Mutating a minibinder against a C_GCAxxG_C_C family protein

The target is a C_GCAxxG_C_C family protein from Eubacteriales: MSEKAQRAKALFLEGYNCAQAVAGAFAPEMGLSVDAAARLASGFGGGMGRMREVCGAVSGMTLAASALRGYNDPKAGPEKTDTYAMIQELAGRFRAENGSIICRELLGLARPEGTPQAEARTPEYYKKRPCPELVALAAQILEEWLAEHPARL

The starting binder has this sequence: NNEDEKIIKEIKKLLKKLEKKEKRIDYLEEKYPDDEKVRKEIRKIWRIIRKLKVKITLLKEELEERSQ

Predicted structure:
Amino acid sequence: MSEKAQRAKALFLEGYNCAQAVAGAFAPEMGLSVDAAARLASGFGGGMGRMREVCGAVSGMTLAASALRGYNDPKAGPEKTDTYAMIQELAGRFRAENGSIICRELLGLARPEGTPQAEARTPEYYKKRPCPELVALAAQILEEWLAEHPARL
Amino acid sequence: NNEDEKIIKEIKKLLKKLEKKEKRIDYLEEKYPDDEKVRKEIRKIWRIIRKLKVKITLLKEELEERSQ
């Protein structure tokens, strides 16, 4: 298991949500404290606030990748396309390994839950969910992608 | 009644399968916590589990609809 995969899994087991765990693992590279990265990522947990849409691990990976390799110019041309291609590649690797990028599908929920009530982080919670492995995998995917695409300069 | 019993029997069968798969993951995570081949196997087992969960939920809903 890679360094970032181990870190993301550890953060999740501390009680951070999936998005916070993945983004928090990359906080040093993003130039942020773990606290700042976790606050920024917080609403993406539970597949965006427990709506069970995009997996928080994928959202956290997207947030970290954007911070490290994204674009910020409203007049950007090719940089916009490059950023979207990067996210499609990252999410595509995740989907190839898991069969989905959607929280409700990954959890085996026939219906979206919709309630904002957070679940207790009991040992049973962790044993009955793929989420510890999902955050580890998302962090590993981004770590590998970054190694394949070193920053310019 | 007879159809309800068939549905209940199928739910029980799937719940047994689900429990076996969950125990298999627990064993693999405890025994081989960082093995990359084992992690890939665990992800495959999670795919099976989520399909079982969806099927169980749909059967439970069918049973409930029949009671109306």

All structures and binding effects described here are predicted by computation, and none has been measured.

Binder Glu22, in the first helix, only grazes target Lys128. How does E22Y compare with the parent, meaning the best design so far? The modelled interface improves, and the mutant becomes the parent. Tyr22 rests against Lys128, probably because its ring offers a broad surface to the hydrocarbon part of the lysine. Other changes may contribute: binder Lys53 gains a hydrogen bond to the backbone of target Leu107, although binder Asp34 loses contact with target Met1 and binder Arg39 stops packing against target Glu133.

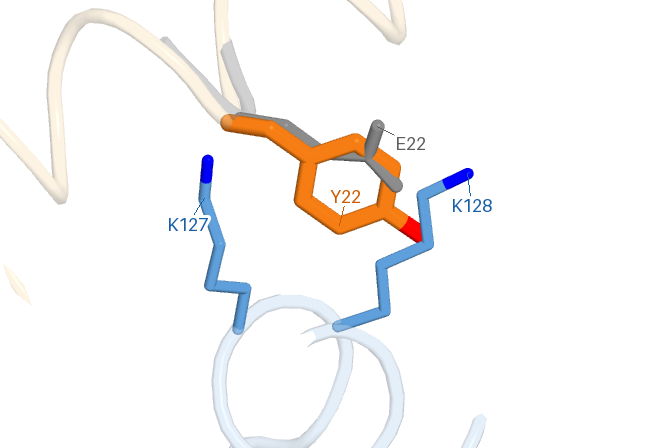
E22Y beside target Lys127 and Lys128, with the old side chain in gray, the new one in orange and target residues in blue. Only one of the repeated predictions is pictured each time, with dashes for its possible hydrogen bonds; a bond that most other predictions lack is treated as absent in the text.

In the binder's second helix, Arg47 hydrogen bonds to the backbone of target Ala96 and Glu97 and lies against Asn98. What does R47Q do? It is predicted to be neutral, and the parent stays. Gln47 gives up the bond to Ala96 but keeps the other contacts, which suggests that a polar side chain can serve here without a positive charge.

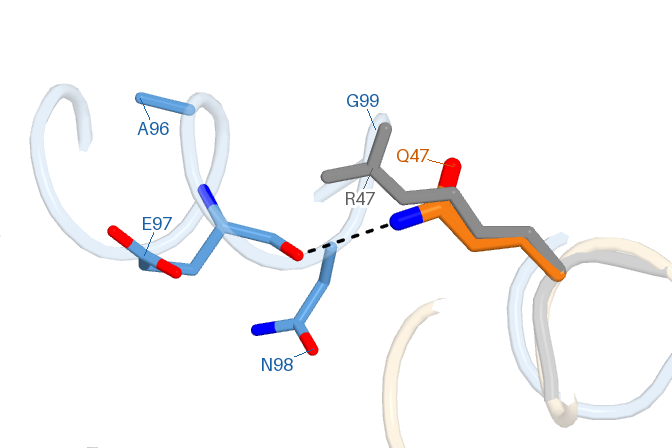
R47Q with target Ala96, Glu97, Asn98 and Gly99.

Binder Arg50, a turn further along, hydrogen bonds to the backbone of target Asn98 and touches Leu106. What is the effect of R50K? The mutation is computed to be strongly unfavorable and is discarded. The mutant cannot be placed reliably on the target, so there are no new contacts to interpret. Lysine retains the charge, so charge alone evidently does not decide the result.

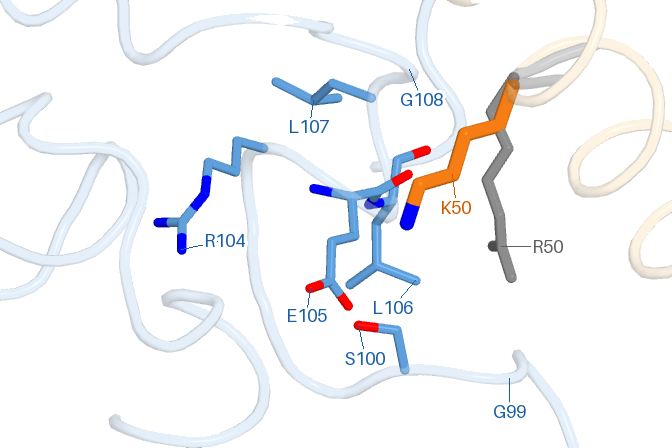
R50K laid onto the parent's pose, near target Glu105, Leu106, Leu107 and Gly108.

Binder Lys40, also in the second helix, makes only slight contact with target Glu97. How does K40R fare? The predicted binding is essentially unchanged, so Lys40 stays. Arg40 just brushes Glu97 too, and the two basic side chains seem interchangeable at this edge of the interface.

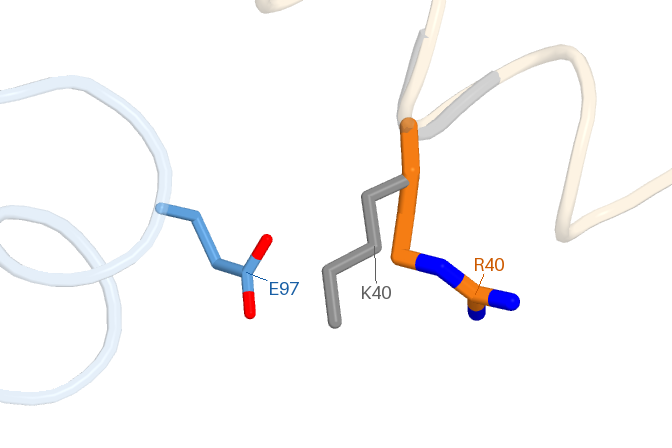
K40R next to target Glu97.

What happens with R50Y, which puts an aromatic ring where binder Arg50 meets the backbone of target Asn98 and the side of Leu106? The mutation is expected neither to help nor to hurt, and it is not kept. Tyr50 preserves both contacts and also leans on target Glu105. The position apparently needs no positive charge, and the added packing brings no clear gain.

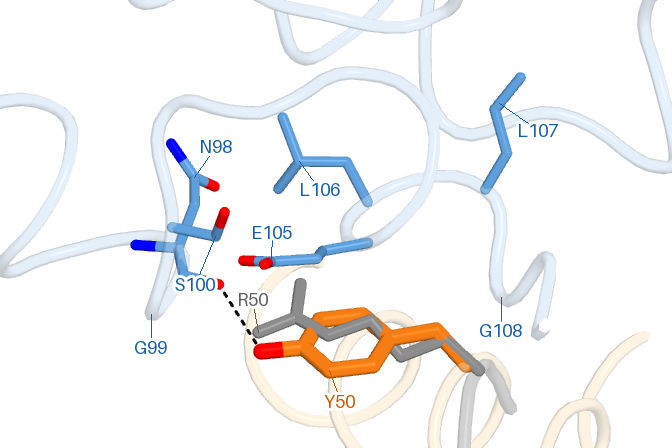
R50Y among target Asn98, Glu105, Leu106, Leu107 and Gly108.

Binder Arg39, in the second helix, forms a salt bridge with target Glu133, hydrogen bonds to Gln140 and lies against Met1. What follows from R39D? The mutant is a far poorer predicted binder and is dropped. Its position on the target becomes uncertain. Aspartate is probably too short to reach the arginine's partners, and it presents a negative charge to the negative Glu133.

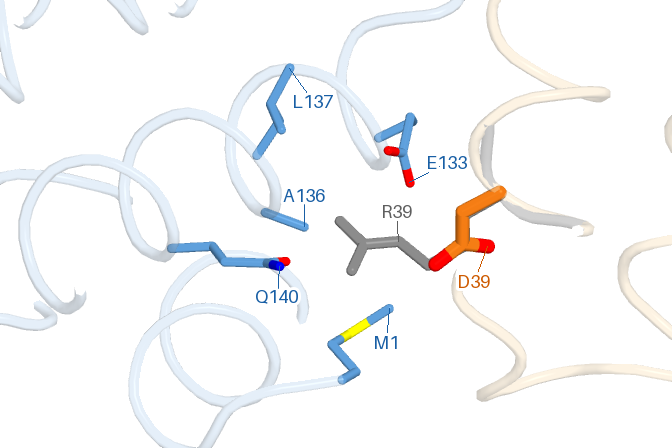
R39D superimposed on the parent's pose, with target Met1, Glu133 and Gln140.

Later in the same helix, binder Val54 sits against Gly108 in a target loop. What does V54L change? The modelled interface is about as good as before, and the parent is retained. Leu54 contacts target Ala110 instead, while binder Lys53 loses its packing with Gly108 and binder Thr57 loses its packing with Ala110. The larger side chain seems to rearrange contacts along the loop without a net benefit.

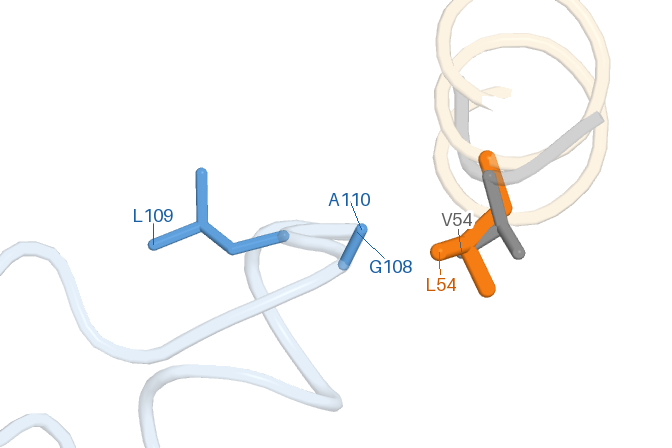
V54L at the target loop of Gly108, Leu109 and Ala110.

Binder Arg43, in the second helix, forms salt bridges with target Glu97 and Glu133 and packs against both, as well as Leu137. How does R43H turn out? It is predicted to be highly deleterious, and Arg43 stays. No dependable bound arrangement emerges. Histidine is shorter and usually uncharged, so it is probably unable to link the glutamates as arginine does.

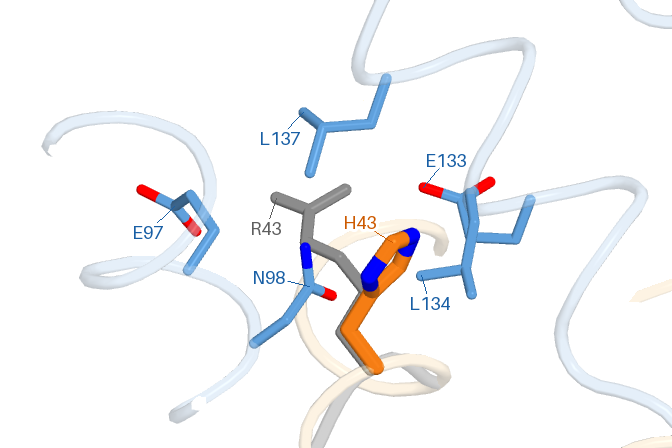
R43H placed on the parent's pose, facing target Glu97, Glu133 and Leu137.

Near the start of the second helix, binder Glu36 hydrogen bonds to the backbone of target Met1. What is the result of E36I? The modelled interface deteriorates, and the mutation is set aside. Ile36 has no lasting contact with the target. Its hydrocarbon side chain cannot form a hydrogen bond, which is the likely cost.

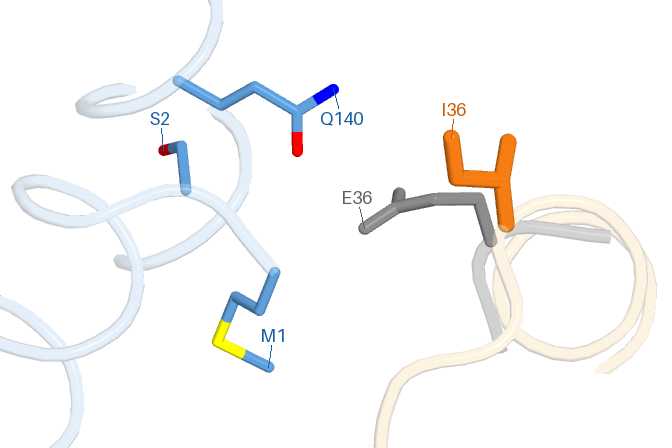
E36I near target Met1, Ser2 and Gln140.

Binder Arg50 still holds the backbone of target Asn98 and touches Leu106. What does the shorter side chain of R50T do? The mutation is computed to make little difference and is not carried forward. Thr50 lacks the hydrogen bond but nestles against target Leu106, Leu107 and Gly108. Either the bond is worth little or this packing makes up for it.

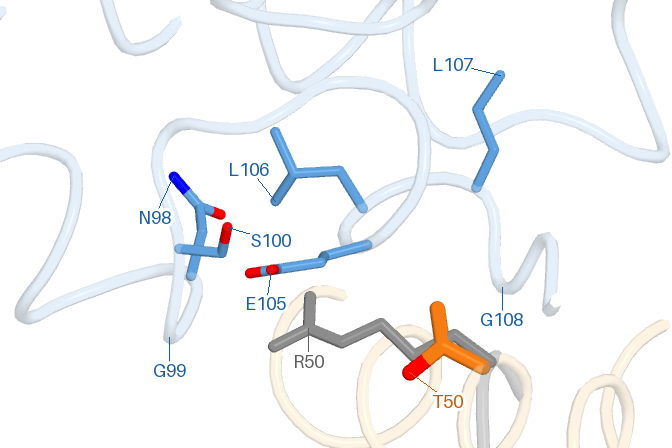
R50T with target Asn98, Leu106, Leu107 and Gly108.

Binder Trp46, in the middle of the second helix, lies across target Lys128, Arg129 and Pro130. How does W46N compare with the parent? It is expected to hurt badly and is rejected. The prediction no longer settles on a trustworthy pose. A small polar amide probably cannot replace the wide indole surface, which suits a proline ring and the hydrocarbon stems of basic residues.

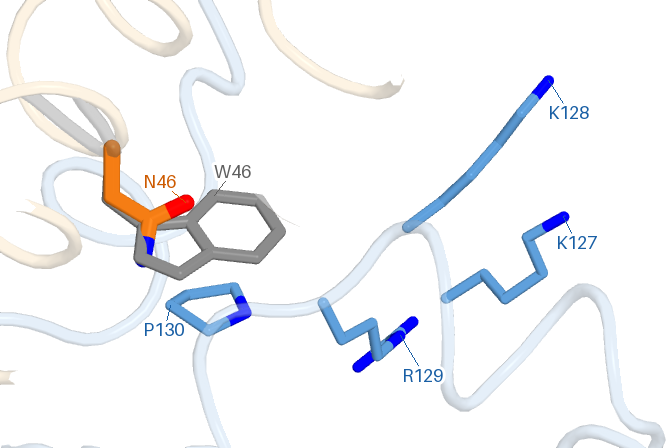
W46N overlaid on the parent's pose, beside target Lys128, Arg129 and Pro130.

Binder Tyr22 rests against target Lys128. What comes of Y22F, which removes its hydroxyl? The effect is predicted to be neutral, and tyrosine remains. Phe22 packs against Lys128 as well, supporting the idea that the ring is the useful part of this residue.

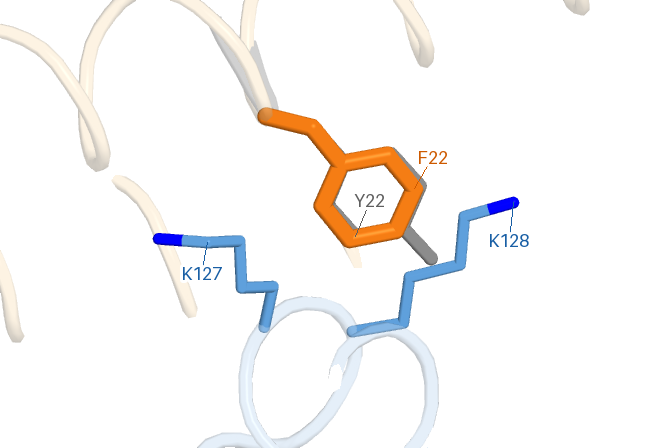
Y22F beside target Lys127 and Lys128.

What about R50A, which leaves only a methyl group where binder Arg50 bonds to the backbone of target Asn98 and contacts Leu106? The mutant is a better predicted binder and becomes the parent, carrying both E22Y and R50A. Ala50 only skims target Glu105, Leu106, Leu107 and Gly108, so new contacts do not explain the gain. A very small side chain may let the helix settle comfortably here. Size is not a simple rule, however, since tyrosine and threonine both match arginine in the predictions while lysine falls far below it.

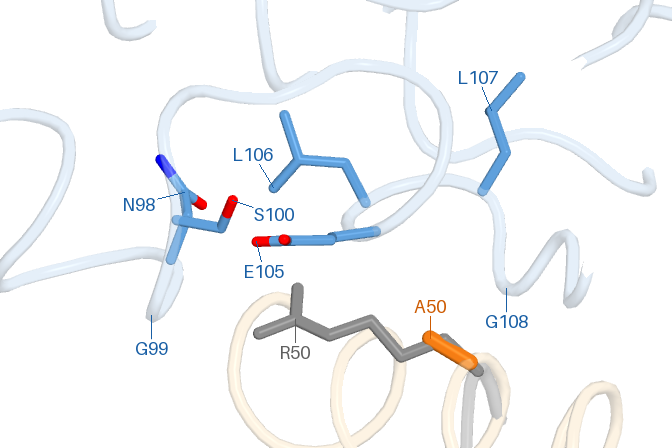
R50A opposite target Glu105, Leu106, Leu107 and Gly108.

Binder Leu52, in the second helix, has no consistent contact with the target. What does L52I do? The modelled interface neither improves nor deteriorates appreciably, and the parent stands. Ile52 also stays clear of the target, so exchanging these similar hydrophobic residues presumably leaves the binding surface alone.

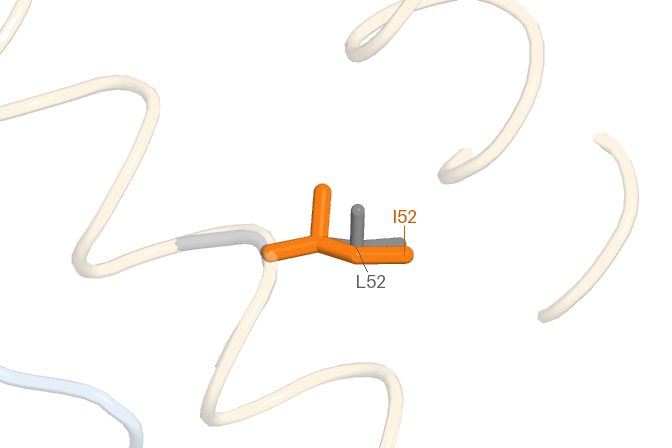
L52I, with no target residue close enough to be drawn.

In the parent carrying Ala50, binder Arg43 still pairs with target Glu97 and Glu133 and touches Leu137. How does R43H behave in this background? It is again computed to be strongly unfavorable and is discarded. This time the contacts can be read: His43 hydrogen bonds to Glu97 and touches Leu137, but the salt bridges and the packing with Glu133 are gone. The long, charged side chain appears to be what the site needs.

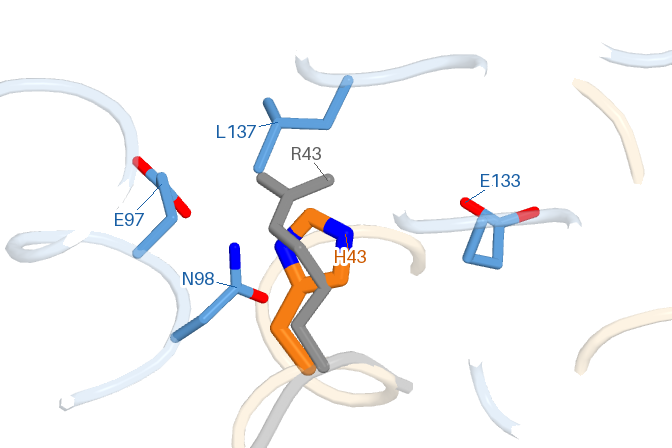
R43H with target Glu97, Asn98, Glu133 and Leu137.

In the present parent, binder Val54 lies against target Gly108 and Ala110. What is the effect of V54I? Predicted binding stays about level, so valine is kept. Ile54 touches the same residues. Together with the leucine result, this suggests that the loop accepts various aliphatic side chains but offers no reward for extra bulk.

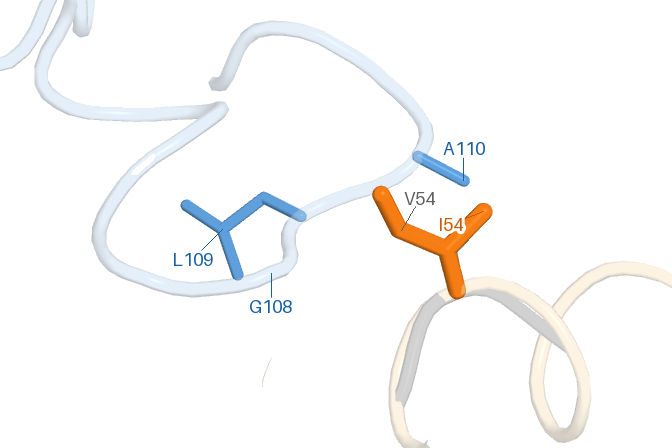
V54I against target Gly108, Leu109 and Ala110.

Binder Glu36 retains its hydrogen bond to the backbone of target Met1. How does E36L fare? It is predicted to be deleterious and is not adopted. Leu36 merely brushes target Met1 and Gln140, and binder Arg39 loses its hydrogen bond to Gln140. Binder Lys40 gains a salt bridge with target Glu97, but like charges also draw together: binder Glu29 with target Glu133, and binder Arg39 with target Lys9. Loss of the bond to Met1 is shared with the isoleucine mutant, making it the simplest explanation for both.

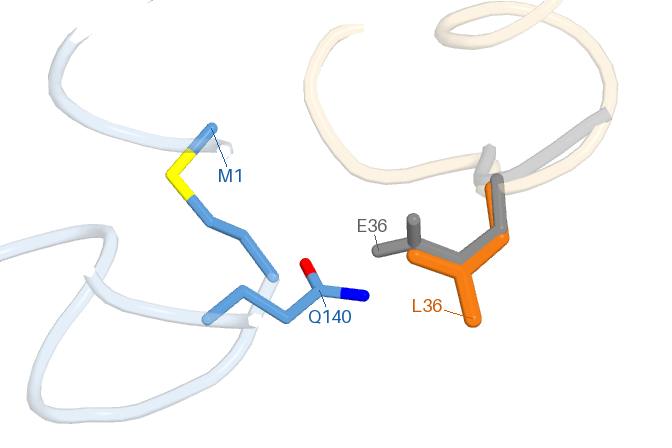
E36L near target Met1 and Gln140.

Binder Arg39 still pairs with target Glu133, bonds to Gln140 and touches Met1. What happens with R39I? The modelled interface deteriorates sharply, and the parent is retained. Ile39 makes only faint contact with Glu133. Binder Arg43 also loses its salt bridge and packing with that glutamate, while binder Glu29 brings a like charge close to it. Because uncharged isoleucine and acidic aspartate both fare so poorly, the loss of arginine's reach and polar contacts is a likelier cause than repulsion from position 39 alone.

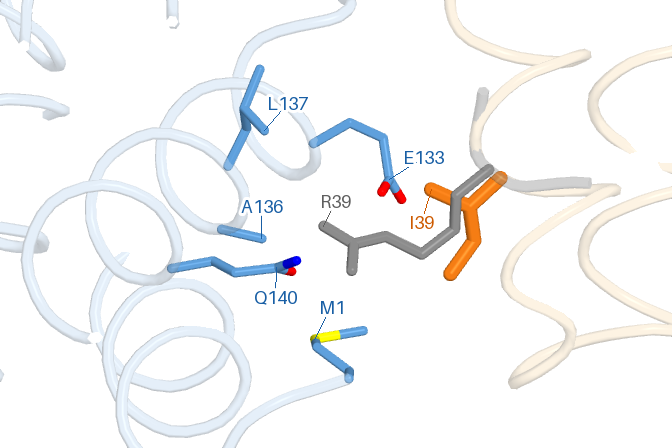
R39I with target Met1, Glu133, Leu137 and Gln140.

The best design overall carries E22Y and R50A. It is a better predicted binder than the starting design, and its interface is modelled with confidence.

Its sequence is: NNEDEKIIKEIKKLLKKLEKKYKRIDYLEEKYPDDEKVRKEIRKIWRIIAKLKVKITLLKEELEERSQ

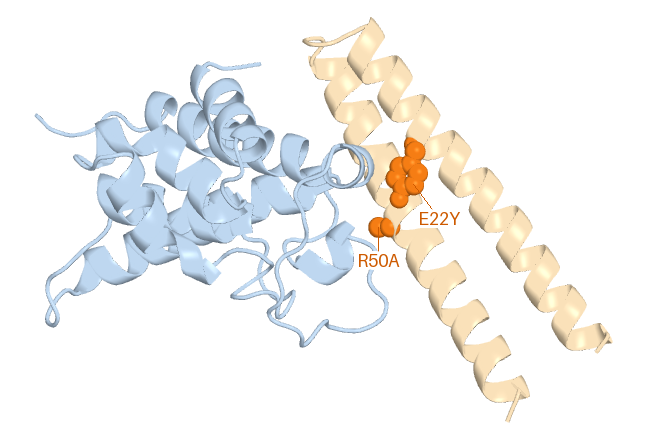
The final complex, with the target in pale blue, the binder in pale orange and the side chains that differ from the start as orange spheres.

For this target, the predictions favor an interface built on binder Arg39, Arg43 and Trp46. The arginines supply long, positive side chains, Arg39 for target Glu133 and Gln140 and Arg43 for target Glu97 and Glu133. The tryptophan supplies a broad ring over target Lys128, Arg129 and Pro130. Around them, the predictions favor glutamate at binder position 36 to bond with the backbone of target Met1, tyrosine or phenylalanine at 22 against target Lys128, and alanine at 50 opposite target Glu105 to Gly108.

Other binder positions look more forgiving: 54 takes valine, leucine or isoleucine, 47 arginine or glutamine, 40 lysine or arginine, and 52 leucine or isoleucine. Binder Lys53, Thr57 and Glu61 contact the target stretch from Leu107 to Arg111, but their importance is untested. The predictions argue against aspartate or isoleucine at 39, histidine at 43, asparagine at 46, lysine at 50 and aliphatic replacements for Glu36.